The target was an HTH merR-type domain-containing protein from Bacillota, which may be one domain of a longer chain; proteins of the MerR family typically bind DNA and regulate transcription.
Target: MTIKEVSKKYGISTDTLRYYERIGLFPRIKRTASGIRNFDEEACEWIVFIKCMRDCDIQIAPLTQYVALSFEKGTERQRLDILKEQRARLVRQRDELDATLERLNKKVQHYEDVLNAQG
The binder was a 91-residue helical minibinder.
Starting binder: GGGKPFTEAQREEAAYILDKFMDNVDEKFSPEEAAAAKNILRKFRAHIENNPGISDDESDAFLDLVRGMPPDLQDAVADVILEALAVLRAQ

This is the structural model for those sequences.
Amino acid sequence: MTIKEVSKKYGISTDTLRYYERIGLFPRIKRTASGIRNFDEEACEWIVFIKCMRDCDIQIAPLTQYVALSFEKGTERQRLDILKEQRARLVRQRDELDATLERLNKKVQHYEDVLNAQG
Amino acid sequence: GGGKPFTEAQREEAAYILDKFMDNVDEKFSPEEAAAAKNILRKFRAHIENNPGISDDESDAFLDLVRGMPPDLQDAVADVILEALAVLRAQ
């Protein structure tokens, strides 16, 4: 598949796909004899994985390290530790959002009470 | 070569995206990091203002400027450039 076909199929801009290749976020993409990127099945599987991780807000630098480790024998502990740290980061973000929502809910309840008393 | 010409609406939306990021970058990043981000983003914003379009080579060159930044800053600056590019290349 060409980069434009991959972009349309997976909803990732060609600018993003080129950037991710340059920073090593997925394996080096094969080229045709004329130098055009040719995304094979393995490349597309990596793109699906990377998109899924980015949609989960996994940071690029840890993800690049995770990808590099996936090609090295005996790195399961290191890969697990990367994922655990990203999970902990997401839990902290969730807890912060919950706290913000709680403050907003109290404000909403206040005005509902005001309006009901007028009612 | 140089890609599809920008509409006025695309320029305005991309500028808004970049300006909003630059106005808020000091909240998450050190003064030194925020200055580095603003330096690159002002160059990108100036390119959008002064040119009818942007080629793939030009957009790649701007994204290459963020490489070497601290990881969290690189992520943030690359994402805002990519968001602006998506607006500029729409249709």

All the structures and rankings discussed here were calculated, and nothing was measured at the bench. Whether any of these designs really binds is unknown.

The site on the target was a polar, positively charged surface with a few greasy patches. One helix supplied Asp15, Thr16, Arg18, Tyr19, Arg22 and Ile23. Next to it lay Arg54, the loop residues Ile58 and Gln59, then Ile60 and Ala61. The binder covered this surface with its helices 3 and 4. On helix 3, Asp56 and Asp60 formed salt bridges with target Arg18, Asp64 paired with Arg22, Ser59 hydrogen-bonded to Asp15, and Leu63 and Val66 lay against Tyr19. On helix 4, Asp75 and Asp79 paired with Arg54, Gln74 hydrogen-bonded to Tyr19, Ala78 sat against the same tyrosine, Leu82 and Leu85 lay near Asp15, and Arg89 formed a salt bridge with it. Arg67, in the loop between the two helices, touched Ile23 and hydrogen-bonded to the backbone of Arg22, despite carrying the same charge as that residue.

The first mutant carried Asp75→Ile on helix 4. Asp75 had formed a salt bridge with target Arg54, hydrogen-bonded to the backbone of Ile60 and rested against Ile60's side chain. The mutant underperformed the baseline in silico by a wide margin, so Asp75 stayed. Ile75 still touched Ile60, but both polar interactions were gone. A likely reason is that a greasy side chain cannot pair with Arg54's charge.

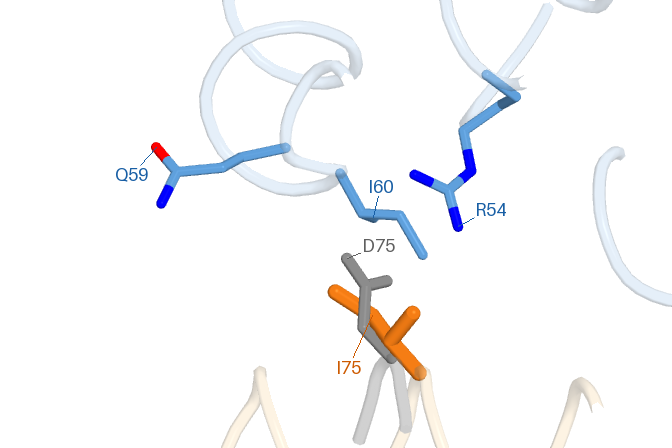
Close-up of Asp75→Ile with target Arg54, Gln59 and Ile60; the old side chain is gray, the new one orange and the target's residues blue. The close-ups each come from a single predicted structure, whose polar contacts are dashed; some don't hold up in repeat predictions, and the text doesn't count them.

The same position was then given a longer acid, Asp75→Glu, again replacing the aspartate that paired with Arg54 and Ile60. This mutant outperformed the baseline in silico, and Glu75 was carried forward. It kept the salt bridge with Arg54 and the hydrogen bond to Ile60's backbone, and it also lay against Gln59. The extra length probably let the side chain cover more of the target without giving up its charge.

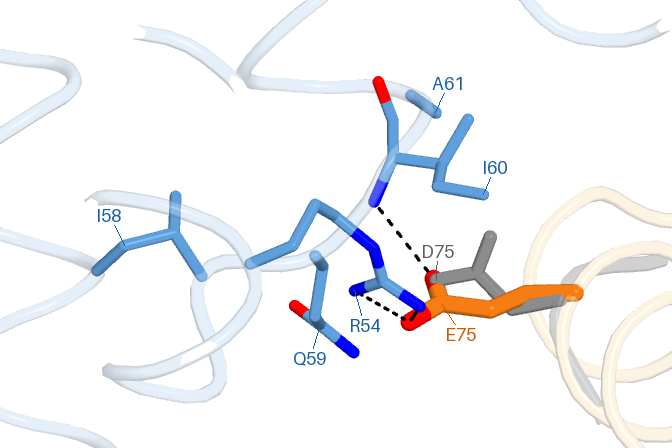
Close-up of Asp75→Glu with target Arg54, Ile58, Gln59, Ile60 and Ala61.

Next came Arg89→Ile, near the end of helix 4. Arg89 had lain against target Asp15 and formed a salt bridge with it, while sitting close to the like-charged Arg18. The swap made a far poorer predicted binder, and Arg89 was retained. The model did not settle on a trustworthy arrangement for this mutant, so Ile89's contacts cannot be described. Losing the positive partner for Asp15 is a plausible cause.

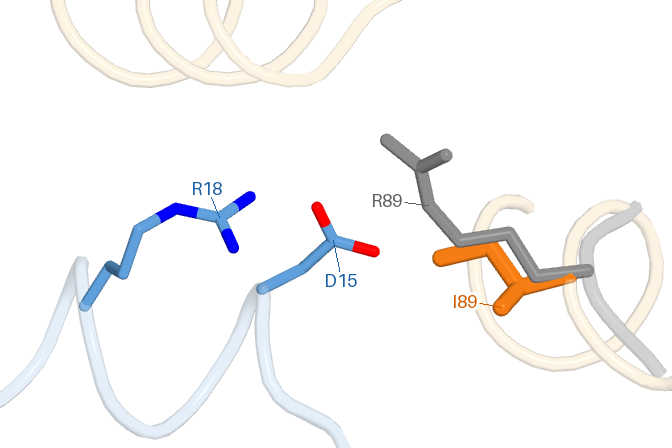
Close-up of Arg89→Ile, laid onto the earlier design's pose, with target Asp15 and Arg18.

On helix 3, the next mutant tested Ser59→Glu. Ser59 was a small polar residue hydrogen-bonded to target Asp15. In silico the mutant fell far below the baseline, which kept its serine. Glu59 did form a salt bridge with Arg18, and Asp60 shifted its contacts toward Arg22, but the new glutamate also lay against Asp15. Repulsion between those two negative charges probably outweighed the gains.

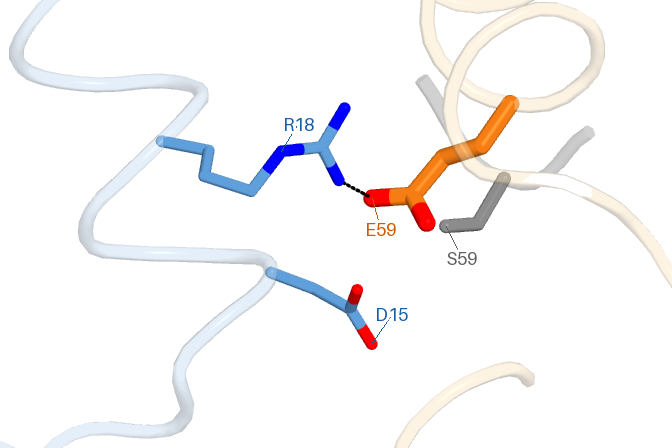
Close-up of Ser59→Glu with target Asp15 and Arg18.

One helical turn earlier, Asp56→Tyr replaced an acid that formed a salt bridge with target Arg18 and sat near Asp15. The mutant was predicted to bind about as well as the baseline, which was left unchanged. Tyr56 lay across Thr14, Asp15 and Arg18, while the neighboring Asp57 picked up a salt bridge with Arg18. That new pairing, together with the tyrosine's broad surface, may have made up for the lost charge.

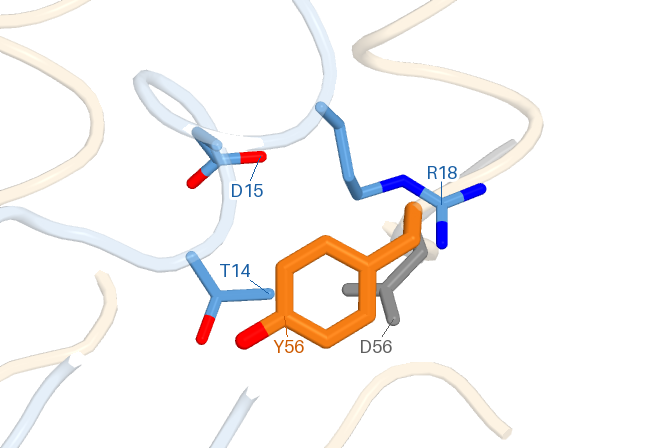
Close-up of Asp56→Tyr with target Thr14, Asp15 and Arg18.

Gln74→Pro then removed a helix 4 side chain that had hydrogen-bonded to target Tyr19. The mutant was a much poorer predicted binder, and Gln74 remained. Pro74 made no lasting contact with the target. Proline also lacks the backbone hydrogen that a helix normally uses, so the swap may have disturbed helix 4 as well as costing the bond to Tyr19; the result does not separate the two effects.

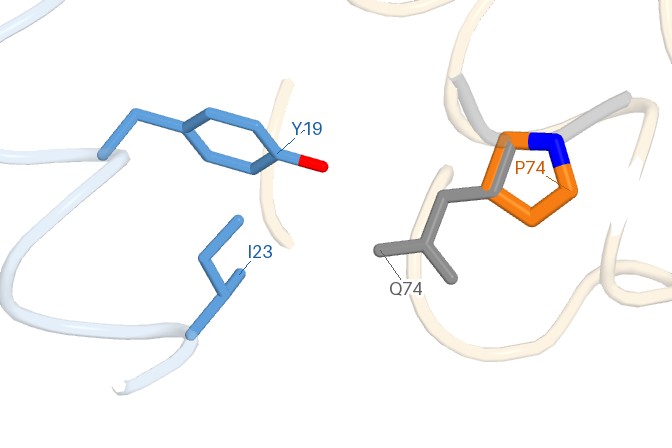
Close-up of Gln74→Pro with target Tyr19 and Ile23.

In the loop between helices 3 and 4, the next swap was Arg67→Leu. In the baseline of that point, Arg67's one notable feature was its closeness to target Arg22, a residue of the same charge. The mutant was a better predicted binder and became the new baseline, now carrying both Glu75 and Leu67. Leu67 made only light contact with Tyr19, Arg22 and Ile23, so the gain may owe more to relieving the repulsion between the arginines than to new packing.

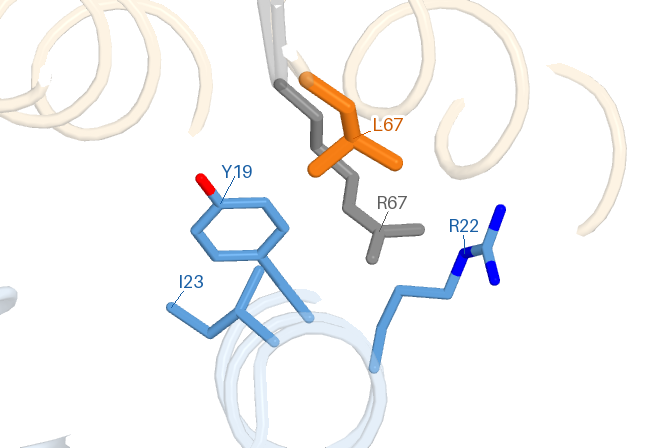
Close-up of Arg67→Leu with target Tyr19, Arg22 and Ile23.

Asp60→Trp put a large aromatic ring on helix 3 in place of an acid that paired with target Arg18, close to Asp15. This mutant underperformed heavily in silico, and Asp60 was kept. Trp60 spread over Arg18, Tyr19 and Arg22, and Leu82 gained contact with Tyr19, yet the salt bridge with Arg18 was gone and Arg89 no longer lay against Asp15. Broader contact apparently did not repay the lost negative charge.

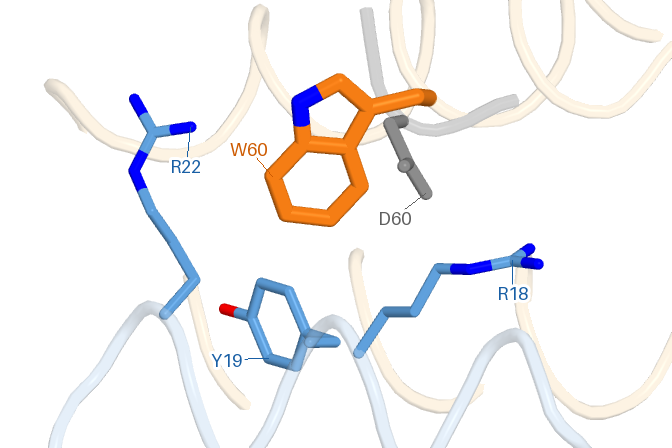
Close-up of Asp60→Trp with target Arg18, Tyr19 and Arg22.

A gentler change at the same place, Asp60→Gln, kept a polar side chain of modest size but again gave up the charge that had paired with Arg18. It too was a poorer predicted binder, though the drop was smaller than with tryptophan, and the aspartate stayed. Gln60 still touched Arg18 and hydrogen-bonded to the backbone of Asp15. Without a negative charge, however, it could not form the salt bridge, which probably explains the loss.

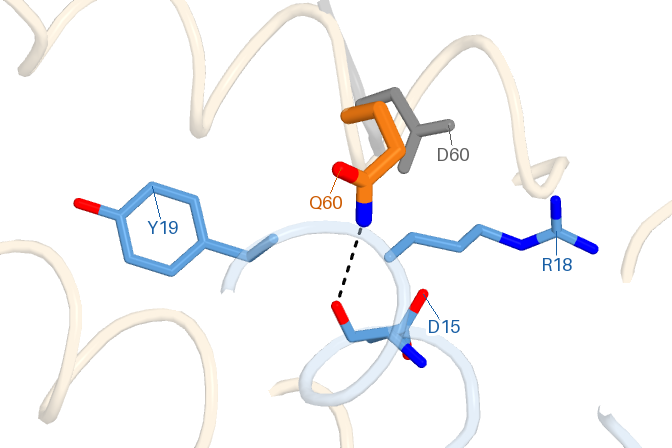
Close-up of Asp60→Gln with target Asp15, Arg18 and Tyr19.

Phe44→Leu moved to helix 2, where the phenylalanine had no lasting contact with the target. The mutant ranked level with the baseline, and Phe44 was kept. Leu44 did not reach the target either, which fits the flat result: one greasy residue had replaced another away from the interface.

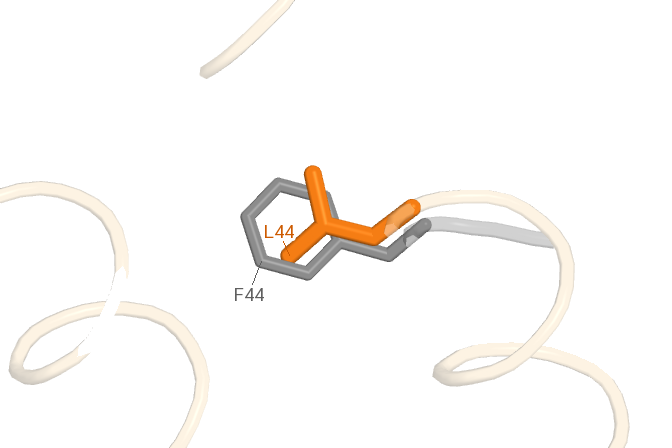
Close-up of Phe44→Leu, with no target residue close enough to be drawn.

Val66→Ile returned to helix 3, where Val66 lay against target Tyr19. Predicted binding was essentially unchanged, so the baseline kept its valine. Ile66 rested on the same tyrosine. The two side chains are alike in character, and the slightly larger one appeared to add nothing that mattered.

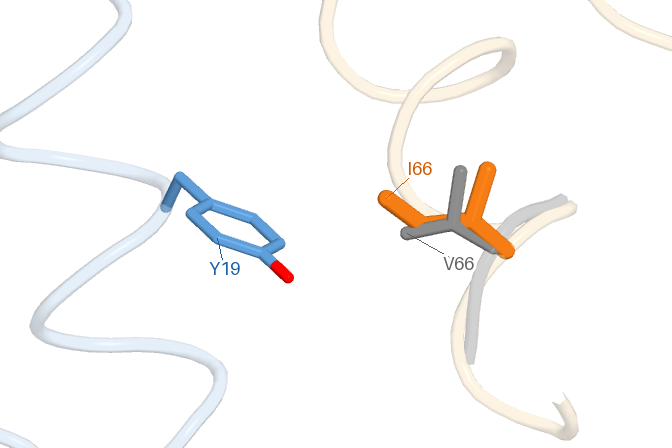
Close-up of Val66→Ile with target Tyr19.

Glu32→Ala, on helix 2, removed a charged side chain that was not in contact with the target. The mutant and the baseline were nearly indistinguishable in silico, and Glu32 remained. Ala32 made no contact either, so the interface offered no reason to expect a difference.

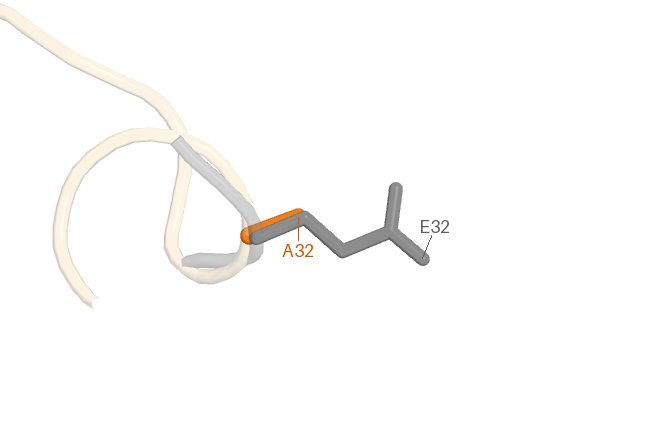
Close-up of Glu32→Ala, with no target residue close enough to be drawn.

Glu12→Gln made a similar test on helix 1, neutralizing another acid that had no steady contact with the target. Its predicted binding matched the baseline's, which was not replaced. Gln12 stayed clear of the target, and although Leu67 now lay against target Arg22, that small rearrangement brought no visible benefit.

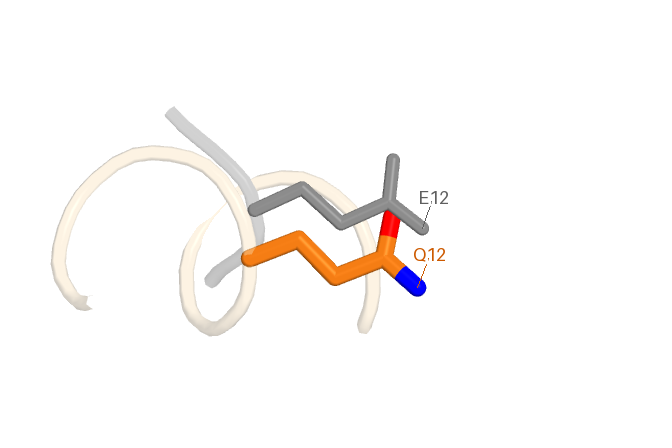
Close-up of Glu12→Gln, with no target residue close enough to be drawn.

Ala78→Phe enlarged a small helix 4 residue that sat against target Tyr19. The mutant was a far poorer predicted binder, and Ala78 was retained. Phe78 reached Tyr19, Tyr20 and Ile60, but Val66 lost its contact with Tyr19. The likeliest explanation is that the bulky ring did not fit where alanine had, and upset the packing around it.

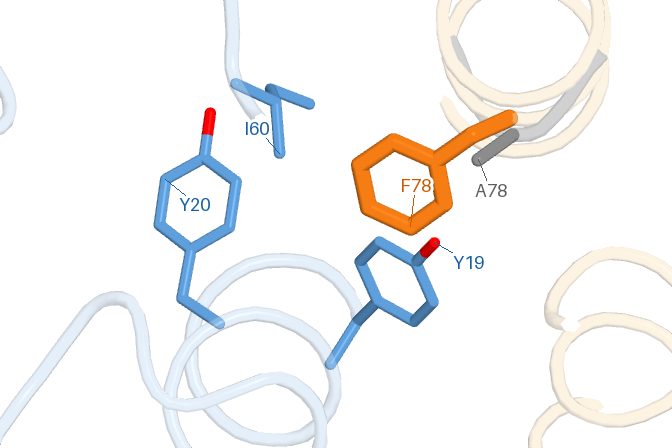
Close-up of Ala78→Phe with target Tyr19, Tyr20 and Ile60.

Leu85→Tyr, farther along helix 4, replaced a leucine lying against target Asp15. The mutant underperformed the baseline in silico, and Leu85 stayed. Tyr85 lay against the same aspartate, so the listed contacts do not explain the drop. The tyrosine's greater bulk may have suited this spot less well, but that remains a guess.

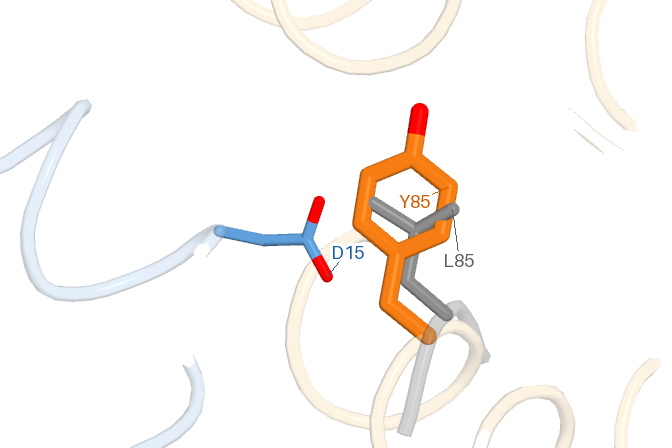
Close-up of Leu85→Tyr with target Asp15.

Asp56→Glu revisited the helix 3 acid paired with target Arg18, this time keeping its charge and adding length. The outcome was a near tie, and Asp56 was kept. Glu56 preserved both the salt bridge and the packing against Arg18, which would account for the lack of change.

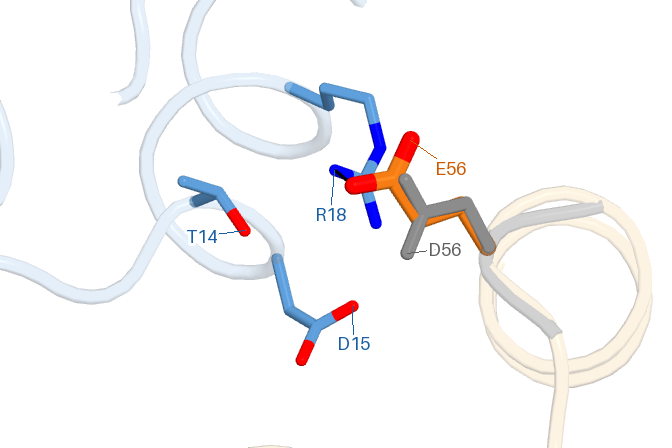
Close-up of Asp56→Glu with target Thr14, Asp15 and Arg18.

Finally, Leu67→Tyr changed the loop residue that lightly touched target Tyr19, Arg22 and Ile23. It was a poorer predicted binder than the baseline, which kept Leu67. Tyr67 held no lasting contact with the target; the larger, more polar side chain probably settled less well beside this patch than leucine did.

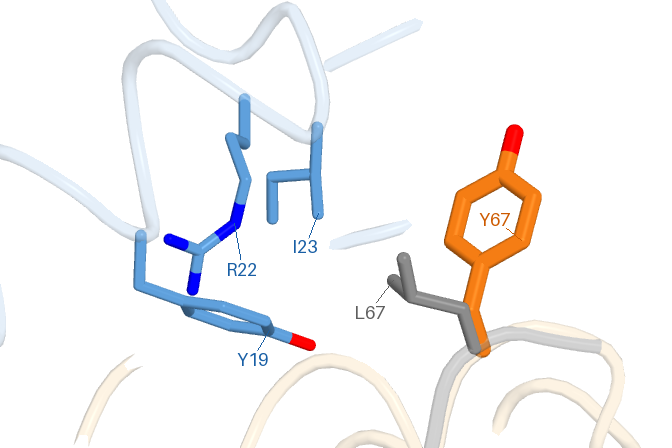
Close-up of Leu67→Tyr with target Tyr19, Arg22 and Ile23.

The best design overall was therefore the starting binder with Asp75→Glu/Arg67→Leu, a better predicted binder than the original.
Final binder: GGGKPFTEAQREEAAYILDKFMDNVDEKFSPEEAAAAKNILRKFRAHIENNPGISDDESDAFLDLVLGMPPDLQEAVADVILEALAVLRAQ

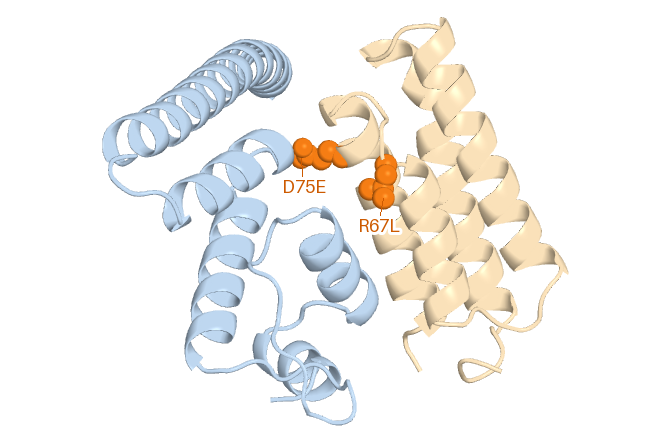
The whole final complex, with the target pale blue, the binder pale orange and the side chains that differ from the start shown as orange spheres.

The predictions favor a binder that answers this target's charges one by one. Arg54 called for an acid at position 75, with glutamate ahead of aspartate and isoleucine far behind. Arg18 called for aspartate at position 60, where neither glutamine nor tryptophan was an adequate substitute. Position 56 was more forgiving, since aspartate, glutamate and tyrosine ranked alike. Asp15 favored the positive Arg89 and the small, polar Ser59; another acid at position 59 is best avoided.

Around Tyr19, the predictions favor Gln74 and a small residue at position 78, while valine and isoleucine served equally at position 66. Proline at 74 and phenylalanine at 78 were both costly. Leucine was preferred to tyrosine at position 85, for reasons the contacts leave open. Beside Arg22, leucine at position 67 ranked above both arginine and tyrosine, which argues against a second positive charge there and against assuming that a larger side chain will grip better. The single swaps tried at positions 12, 32 and 44, away from the interface, made little difference.